A tyrosine on a β-strand of the target, an archaeal DUF4258 domain-containing protein, lay where two loops of a nanobody binder met. Every structure here was modelled, and every gain, loss or tie was a computed estimate rather than a measurement.

Target sequence: MNIRLSQETPKGKYLEVDCENQLVQIIFTWHSLDAIEDYEMTLENILNYLLYPEEVVKGHANRYIAHRRLNHHLARVVYEYDGRNVIVITFYISYVNRYFREGKYEDKILS

Starting nanobody: DVQLVESGGGLVQPGGSLRLSCAASESLSTIFGMAWYRQGPGEQRELVAVIIGRRVTAYADSVKGRFTISRDNAKNMVYLLMSNLRPEDTAVYYCNRLNAEPWGQGTQVTVSS

Predicted starting complex, target first:
């Protein structure tokens, strides 16, 4: 995973990330950047969770949540995807058992 | 805009298999999410399968276990492998970037004995 471009924009930080022969266009909103800083994490940490999730579940509208286990906690990267840009809306950490129940998620992509 | 051309549809017997192809005019390596949709006679278009990033996939309950979406970025191709086909799978199948417009012409799949 390699960040090829990083620019500040009115919406937040725009990145172009090269990941295993895939070039991903990502916008981190200012709110998401604040959330990452509040959790004392790096952009590279969140990019790893976003690009290498254990699963992706659907939120409201065209929002998605990338899940990654961190011991007994779950990293949740909330993003929107419009067919072109991945827009990271926020990030937070929760307990695993809140979102895992018998290996099933409540918010499936196709439900 | 990326142009996407669906192919591989046709007439097939129940229980048969078919592989749909989606050829992209630009490199798929710049497209994070790809999906297959279908629209049956008199029905609304429904999401059938999605692939996000390299390998995260999800399927509609009606096709889970029978259909497999995949992508080959080197060939600029997205595939839908359909097996154990049923008459209910009869539809025009569309390939697109997830949540994107516009739609291509699609490819007709007809499952009939």
């Amino acid at each position: 995973m390699n960040i090829r471009l990083s620019q500040e924009t009115p919406k937040g930080k725009y990145l172009e990330v090269d990941c295993e022969n895939q070039l991903v266009q990502i916008i981190f909103t200012w709110h998401s950047l604040d959330a990452i800083e509040d959790y004392e994490m790096t952009l590279e940490n969140i990019l790893n969770y976003l690009l290498y999730p254990e699963e992706v579940v659907k939120g409201h509208a065209n929002r998605y949540i990338a899940h990654r286990r961190l011991n007994h906690h779950l990293a949740r990267v909330v993003y929107e995807y419009d067919g072109r840009n991945v827009i990271v809306i926020t990030f937070y950490i929760s307990y695993v058992n809140r979102y895992f129940r018998e290996g099933k998620y409540e918010d499936k992509i196709l439900s | 805009d990326v142009q996407l051309v669906e192919s591989g549809g046709g007439l097939v017997q129940p229980g048969g298999s078919l592989r749909l192809s989606c050829a992209a005019s630009e490199s798929l390596s710049t497209i994070f999410g790809m999906a297959w949709y279908r629209q049956g006679p008199g029905e609304q278009r429904e999401l059938v399968a999605v692939i996000i990033g390299r390998r995260v996939t999800a399927y509609a309950d009606s096709v889970k276990g029978r259909f497999t979406i995949s992508r080959d970025n080197a060939k600029n191709m997205v595939y839908l492998l359909m097996s154990n086909l049923r008459p209910e799978d009869t539809a025009v199948y569309y390939c697109n970037r997830l949540n994107a417009e516009p739609w291509g012409q699609g490819t007709q799949v007809t499952v009939s004995s």

Numbering runs sequentially along each chain, with no antibody scheme, and residues are the binder's unless marked as the target's. That tyrosine, target Y81, was contacted by F32 and G33 in CDR1 and by L98 and N99 in CDR3. CDR2 stretched from target E20 to target I109. Each trial altered the working design, the best so far, which began as the starting nanobody.

Trial 1 combined I31F in CDR1 with A58L in CDR2. The backbone of I31 had hydrogen-bonded to target Q22, and A58 had rested against target I109. In terms of predicted binding, the pair was a large step backward. No reliable pose emerged, so neither substitution could be singled out.

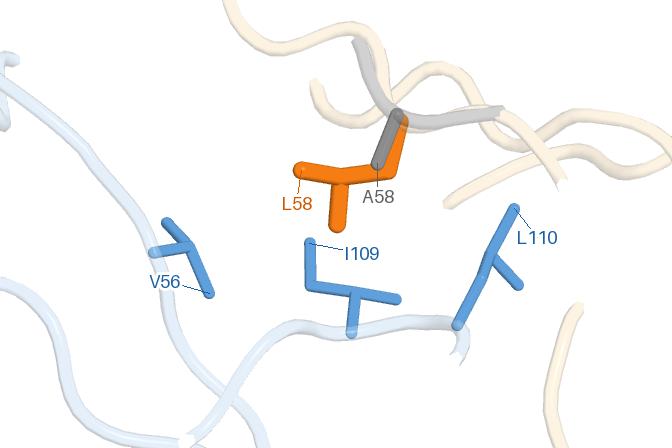
A58L overlaid on the earlier pose near target V56, I109 and L110, with the old side chain gray, the new one orange and target residues blue. The close-ups each come from a single predicted structure, whose polar contacts are dashed; the text counts only contacts that most of the models share.

Trial 2 paired A58I, at the same contact with target I109, with A100Q in CDR3, where alanine had grazed target D82 and G83. Predicted target engagement fell sharply. The binder could not be placed with confidence, and either larger side chain might have been responsible.

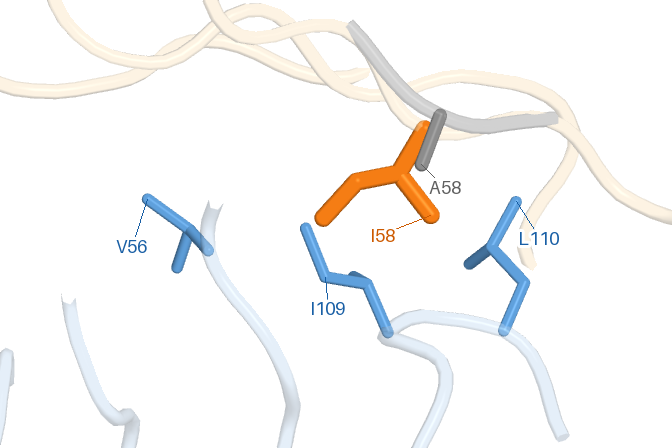
A58I overlaid on the earlier pose near target V56, I109 and L110.

Trial 3 made G33A and, in CDR2, R54T. The backbone of G33 had hydrogen-bonded to target Y81, while R54 had lain against target E20, forming a salt bridge and a hydrogen bond to its backbone. Basically, the pair pushed predicted binding upward, and it became the working design. A33 kept its hydrogen bond and added packing against target Y81. T54 hydrogen-bonded to target E20 and touched target Q22, and R55 gained contact with target Y52. The alanine methyl may have filled a small gap, though the credit could not be divided.

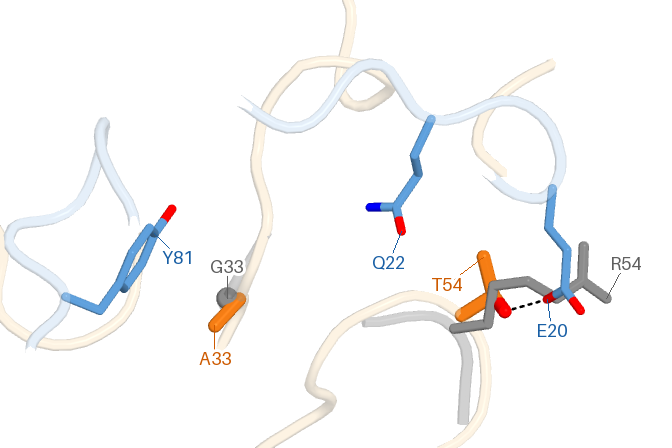
R54T and G33A with target E20, Q22 and Y81.

Trial 4 tested R97I in CDR3, where arginine had packed against target G83 and hydrogen-bonded to its backbone. Predicted affinity worsened greatly, and no dependable pose remained. Isoleucine's side chain cannot donate a hydrogen bond, which may have cost the loop an anchor.

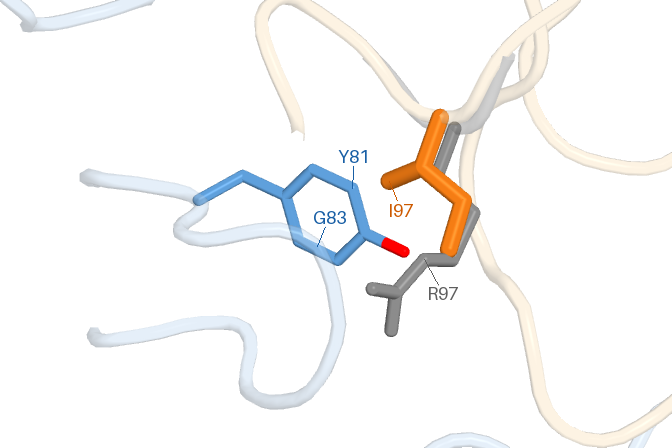
R97I overlaid on the earlier pose near target Y81 and G83.

Trial 5 applied I31F and A58L to the updated working design, in which I31 still bonded to target Q22 and A58 touched target I109 and L110. For predicted binding, this was a major setback. Again the pose was uncertain, so A33 and T54 had not been enough to accommodate the pair.

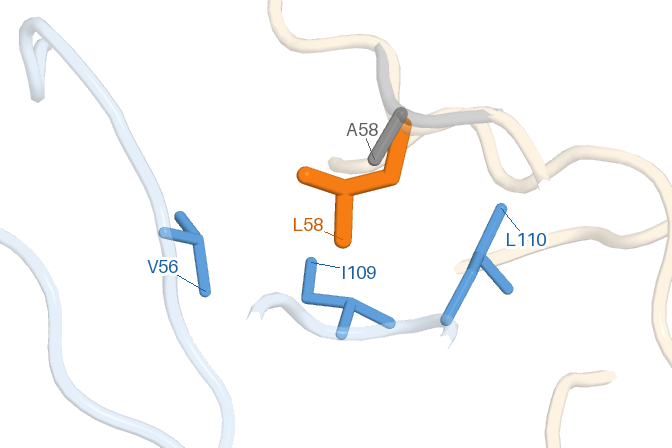
A58L overlaid on the earlier pose beside target V56, I109 and L110.

Trial 6 joined Y59W in CDR2 to L98V. Y59 had only brushed target L110, whereas L98 had packed against target Y64 and Y81. Modelled engagement was much reduced, with no trustworthy pose. Valine may have been too short to reach both rings, but the bulky tryptophan could also have contributed.

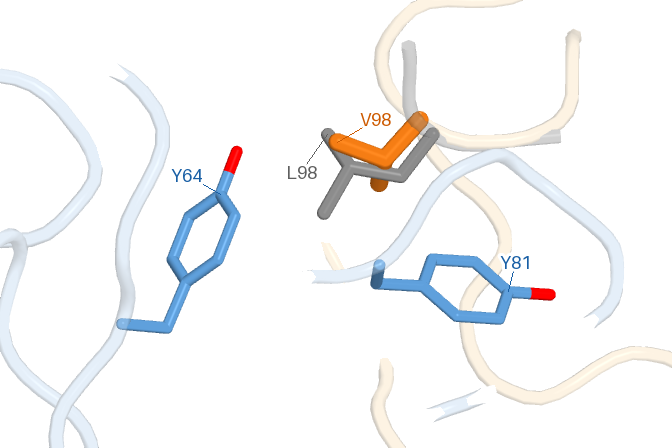
L98V overlaid on the earlier pose near target Y64 and Y81.

Trial 7 made F32I and Y59F, the latter at the light contact with target L110. F32 had nestled among target V24, Y79, Y81 and V86, its backbone hydrogen-bonded to target Y81. The pair drove predicted binding far downward and left the pose unresolved. Isoleucine perhaps filled this pocket less well than a flat ring, although Y59F confounded the test.

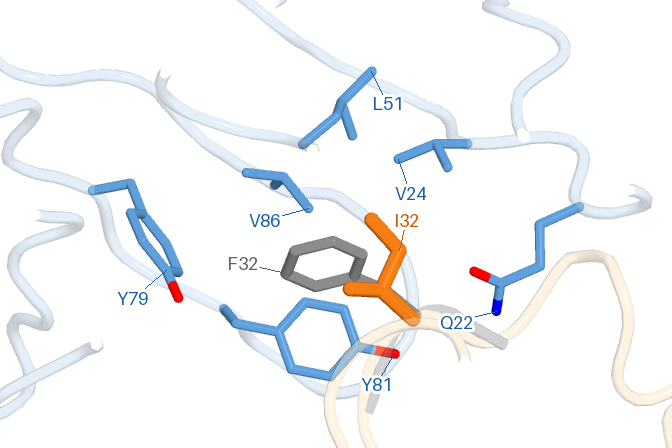
F32I overlaid on the earlier pose among target V24, Y79, Y81 and V86.

Trial 8 changed only the leucine lying against target Y64 and Y81, with L98K. Expected affinity dropped steeply, and no convincing complex formed. Burying a charge is costly, and lysine probably suited these rings less well than a compact hydrocarbon side chain.

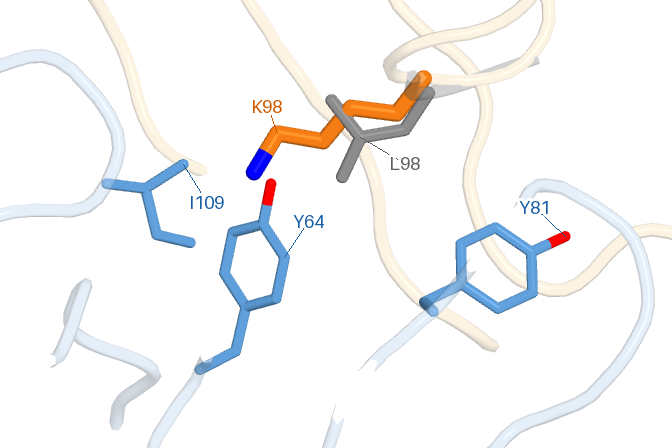
L98K overlaid on the earlier pose near target Y64, Y81 and I109.

Trial 9 combined F32Q, in the hydrophobic pocket, with N99Y. N99 had hydrogen-bonded to target Y64 and the backbone of target Y81. In predicted binding, the variant fell far behind the working design. It had no reliable pose, and either a polar amide in the pocket or the loss of asparagine's bonds could have explained that.

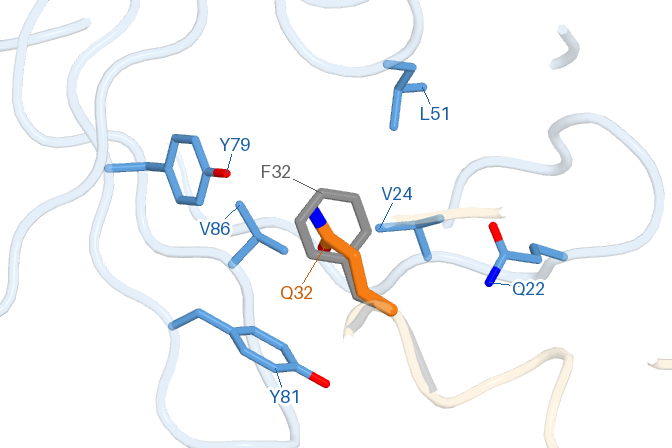
F32Q overlaid on the earlier pose among target V24, Y79, Y81 and V86.

Trial 10 returned to the arginine bonded to target G83, with R97N. Computed engagement was greatly diminished, and the binder's placement was uncertain. Asparagine can donate hydrogen bonds, so its failure alongside isoleucine's suggested that arginine's reach or charge mattered.

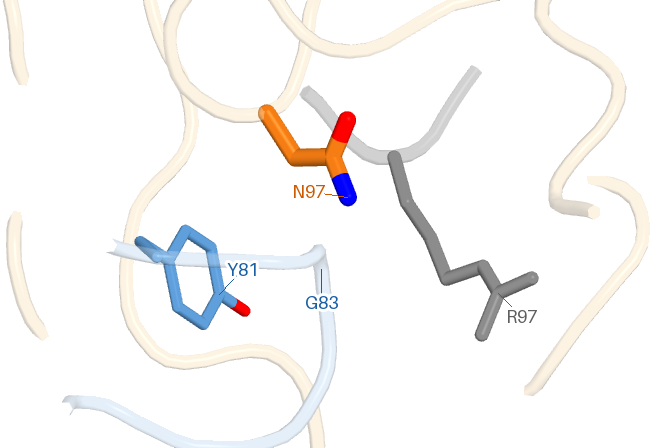
R97N with target Y81 and G83.

Trial 11 paired I31F with T54I. The backbone of I31 had bonded to target Q22, and T54 had touched that glutamine and hydrogen-bonded to target E20. Together they moved predicted binding upward and entered the working design. F31 lost the hydrogen bond and only skimmed target Q22, Y81, G83 and R84, while I54 packed against target C19, E20 and Y52. That nonpolar packing was a plausible source of the gain, though this trial did not isolate it.

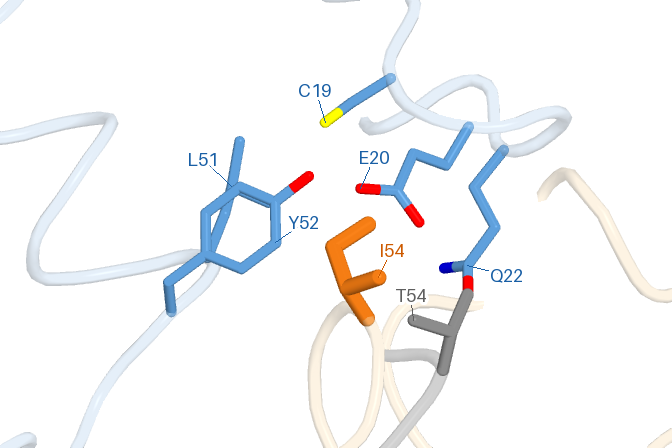
T54I with target C19, E20, Q22, L51 and Y52.

Trial 12 made S29L in CDR1 along with Y59F. S29 had shared a backbone-to-backbone hydrogen bond with target L23, and Y59 had grazed target L110. Predicted affinity worsened substantially. Yet both contacts persisted, and N99 gained a bond to the backbone of target Y81, so the contacts did not explain the loss.

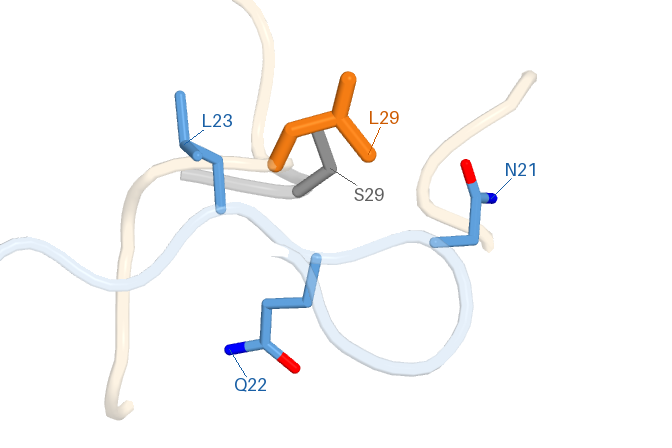
S29L with target N21, Q22 and L23.

Trial 13 introduced G53K in CDR2, where the glycine backbone had hydrogen-bonded to target Q22. As modelled, it was a step backward for binding. K53 formed a salt bridge with target E20, touched target C19 and L51, and bonded to the latter's backbone, while F31 regained its bond to target Q22. However, the glycine's own bond disappeared, as did contacts from I54 to target C19 and from N73 to target N21. The new side chain may have disturbed a loop that relied on glycine's flexibility.

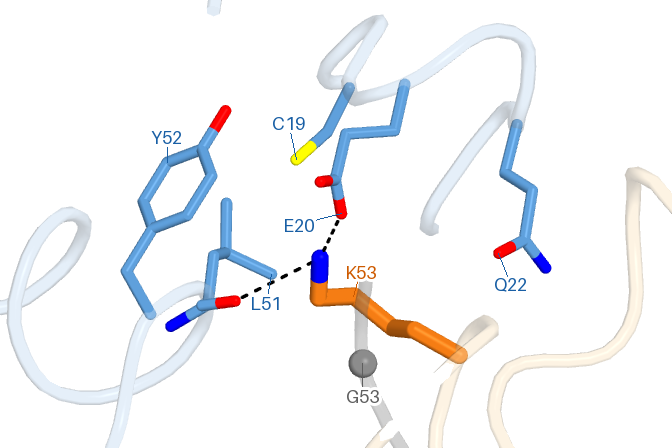
G53K with target C19, E20, Q22, L51 and Y52.

Trial 14 tested A58L alone, at an alanine that by then scarcely reached target L110. Predicted engagement improved, and the substitution was carried forward. L58 packed against target V56 and Y64, probably covering hydrophobic surface that alanine could not reach. F31, L98 and N99 gained hydrogen bonds to target Q22, G83 and Y81, respectively, although E26 lost a salt bridge to target R84, and V50 and I54 each lost a packing contact. This sequence differed from that of trial 5 only in having I54 for T54, so the value of F31 and L58 together evidently depended on position 54.

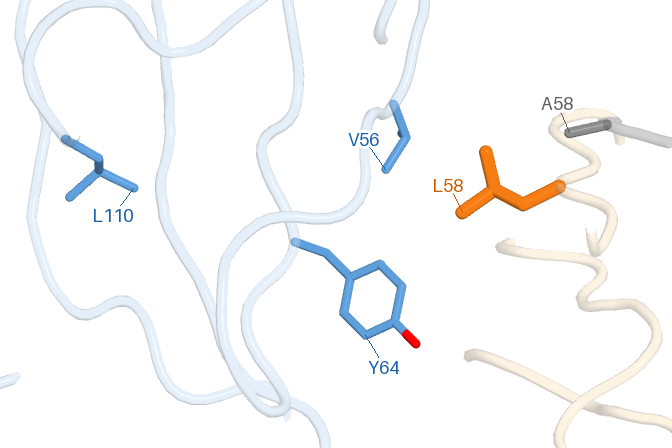
A58L with target V56, Y64 and L110.

Trial 15 made L98F. Leucine had packed against target Y64 and Y81 and shared a backbone hydrogen bond with target G83. The substitution nudged the design out of step with the working one by pushing predicted binding plainly downward. F98 reached target Y79 as well, but the pose shifted and the backbone bond was lost. Despite some new contacts in CDR1, A33 left target Y81, and binder I52 and V56 left target V56. The ring was probably too bulky for the original fit.

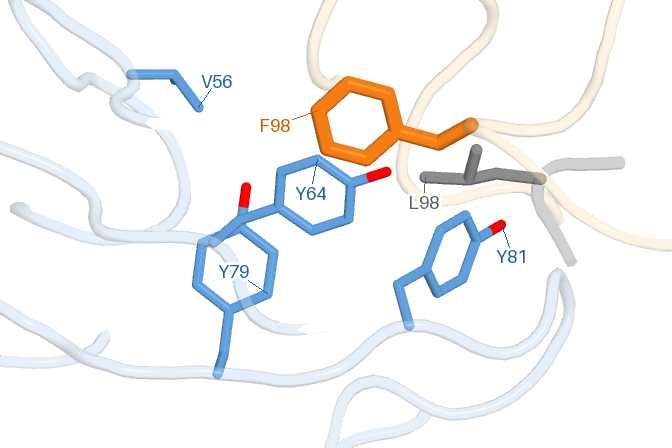
L98F with target V56, Y64, Y79 and Y81.

Trial 16 combined S29R with R55K. S29 had made its backbone bond to target L23, and R55 a salt bridge with target E20. Predicted affinity was about maintained, and the working design stayed unchanged. R29 kept the bond and paired with target D18 but sat near the like-charged target R4. K55 made no lasting contact, while E26 recovered its salt bridge with target R84. These electrostatic gains and losses may have cancelled.

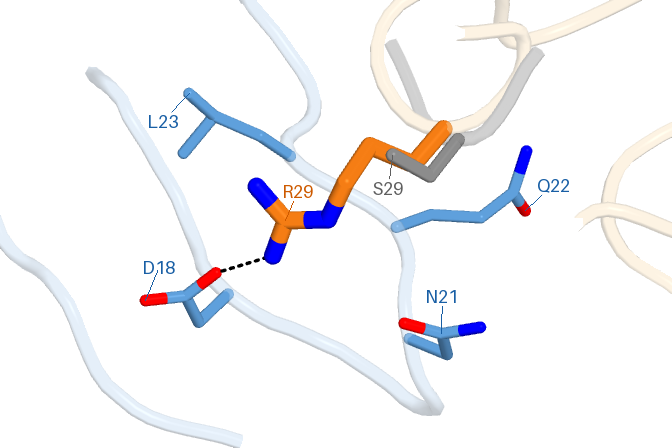
S29R with target D18, N21, Q22 and L23.

The best design overall came from trial 14. It carried I31F, G33A, R54I and A58L, had a confidently modelled interface, and was predicted to bind far better than the start.

Final nanobody: DVQLVESGGGLVQPGGSLRLSCAASESLSTFFAMAWYRQGPGEQRELVAVIIGIRVTLYADSVKGRFTISRDNAKNMVYLLMSNLRPEDTAVYYCNRLNAEPWGQGTQVTVSS

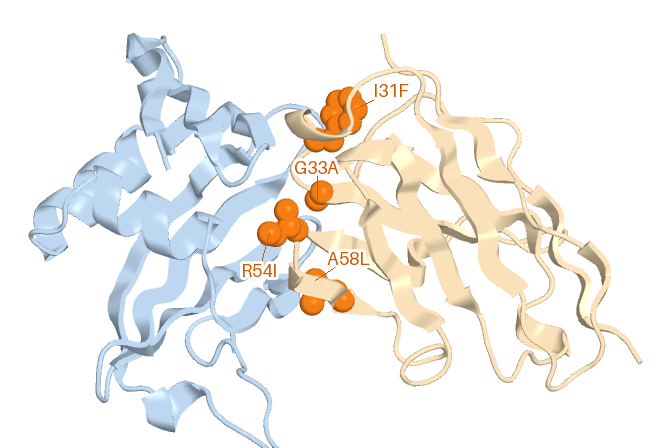
The whole final complex, with the target pale blue, the binder pale orange and side chains that differ from the start as orange spheres.

The predictions favored close, mostly nonpolar packing around target Y81: phenylalanine at 32 in the pocket, alanine at 33 against the ring, and leucine at 98 against target Y64 and Y81. In CDR2, they favored isoleucine at 54 beside target E20 and Q22 and, with that in place, leucine at 58 against target V56 and Y64. The accompanying polar anchors were R97 to target G83, N99 to target Y81, and backbone bonds from positions 29 and 31 to target L23 and Q22.

They argued against charge or extra bulk at 98, shorter side chains at 97, and lysine in place of G53, despite its salt bridge. Replacing F32, Y59 or N99 also fared poorly in the models, though each was changed only alongside another substitution.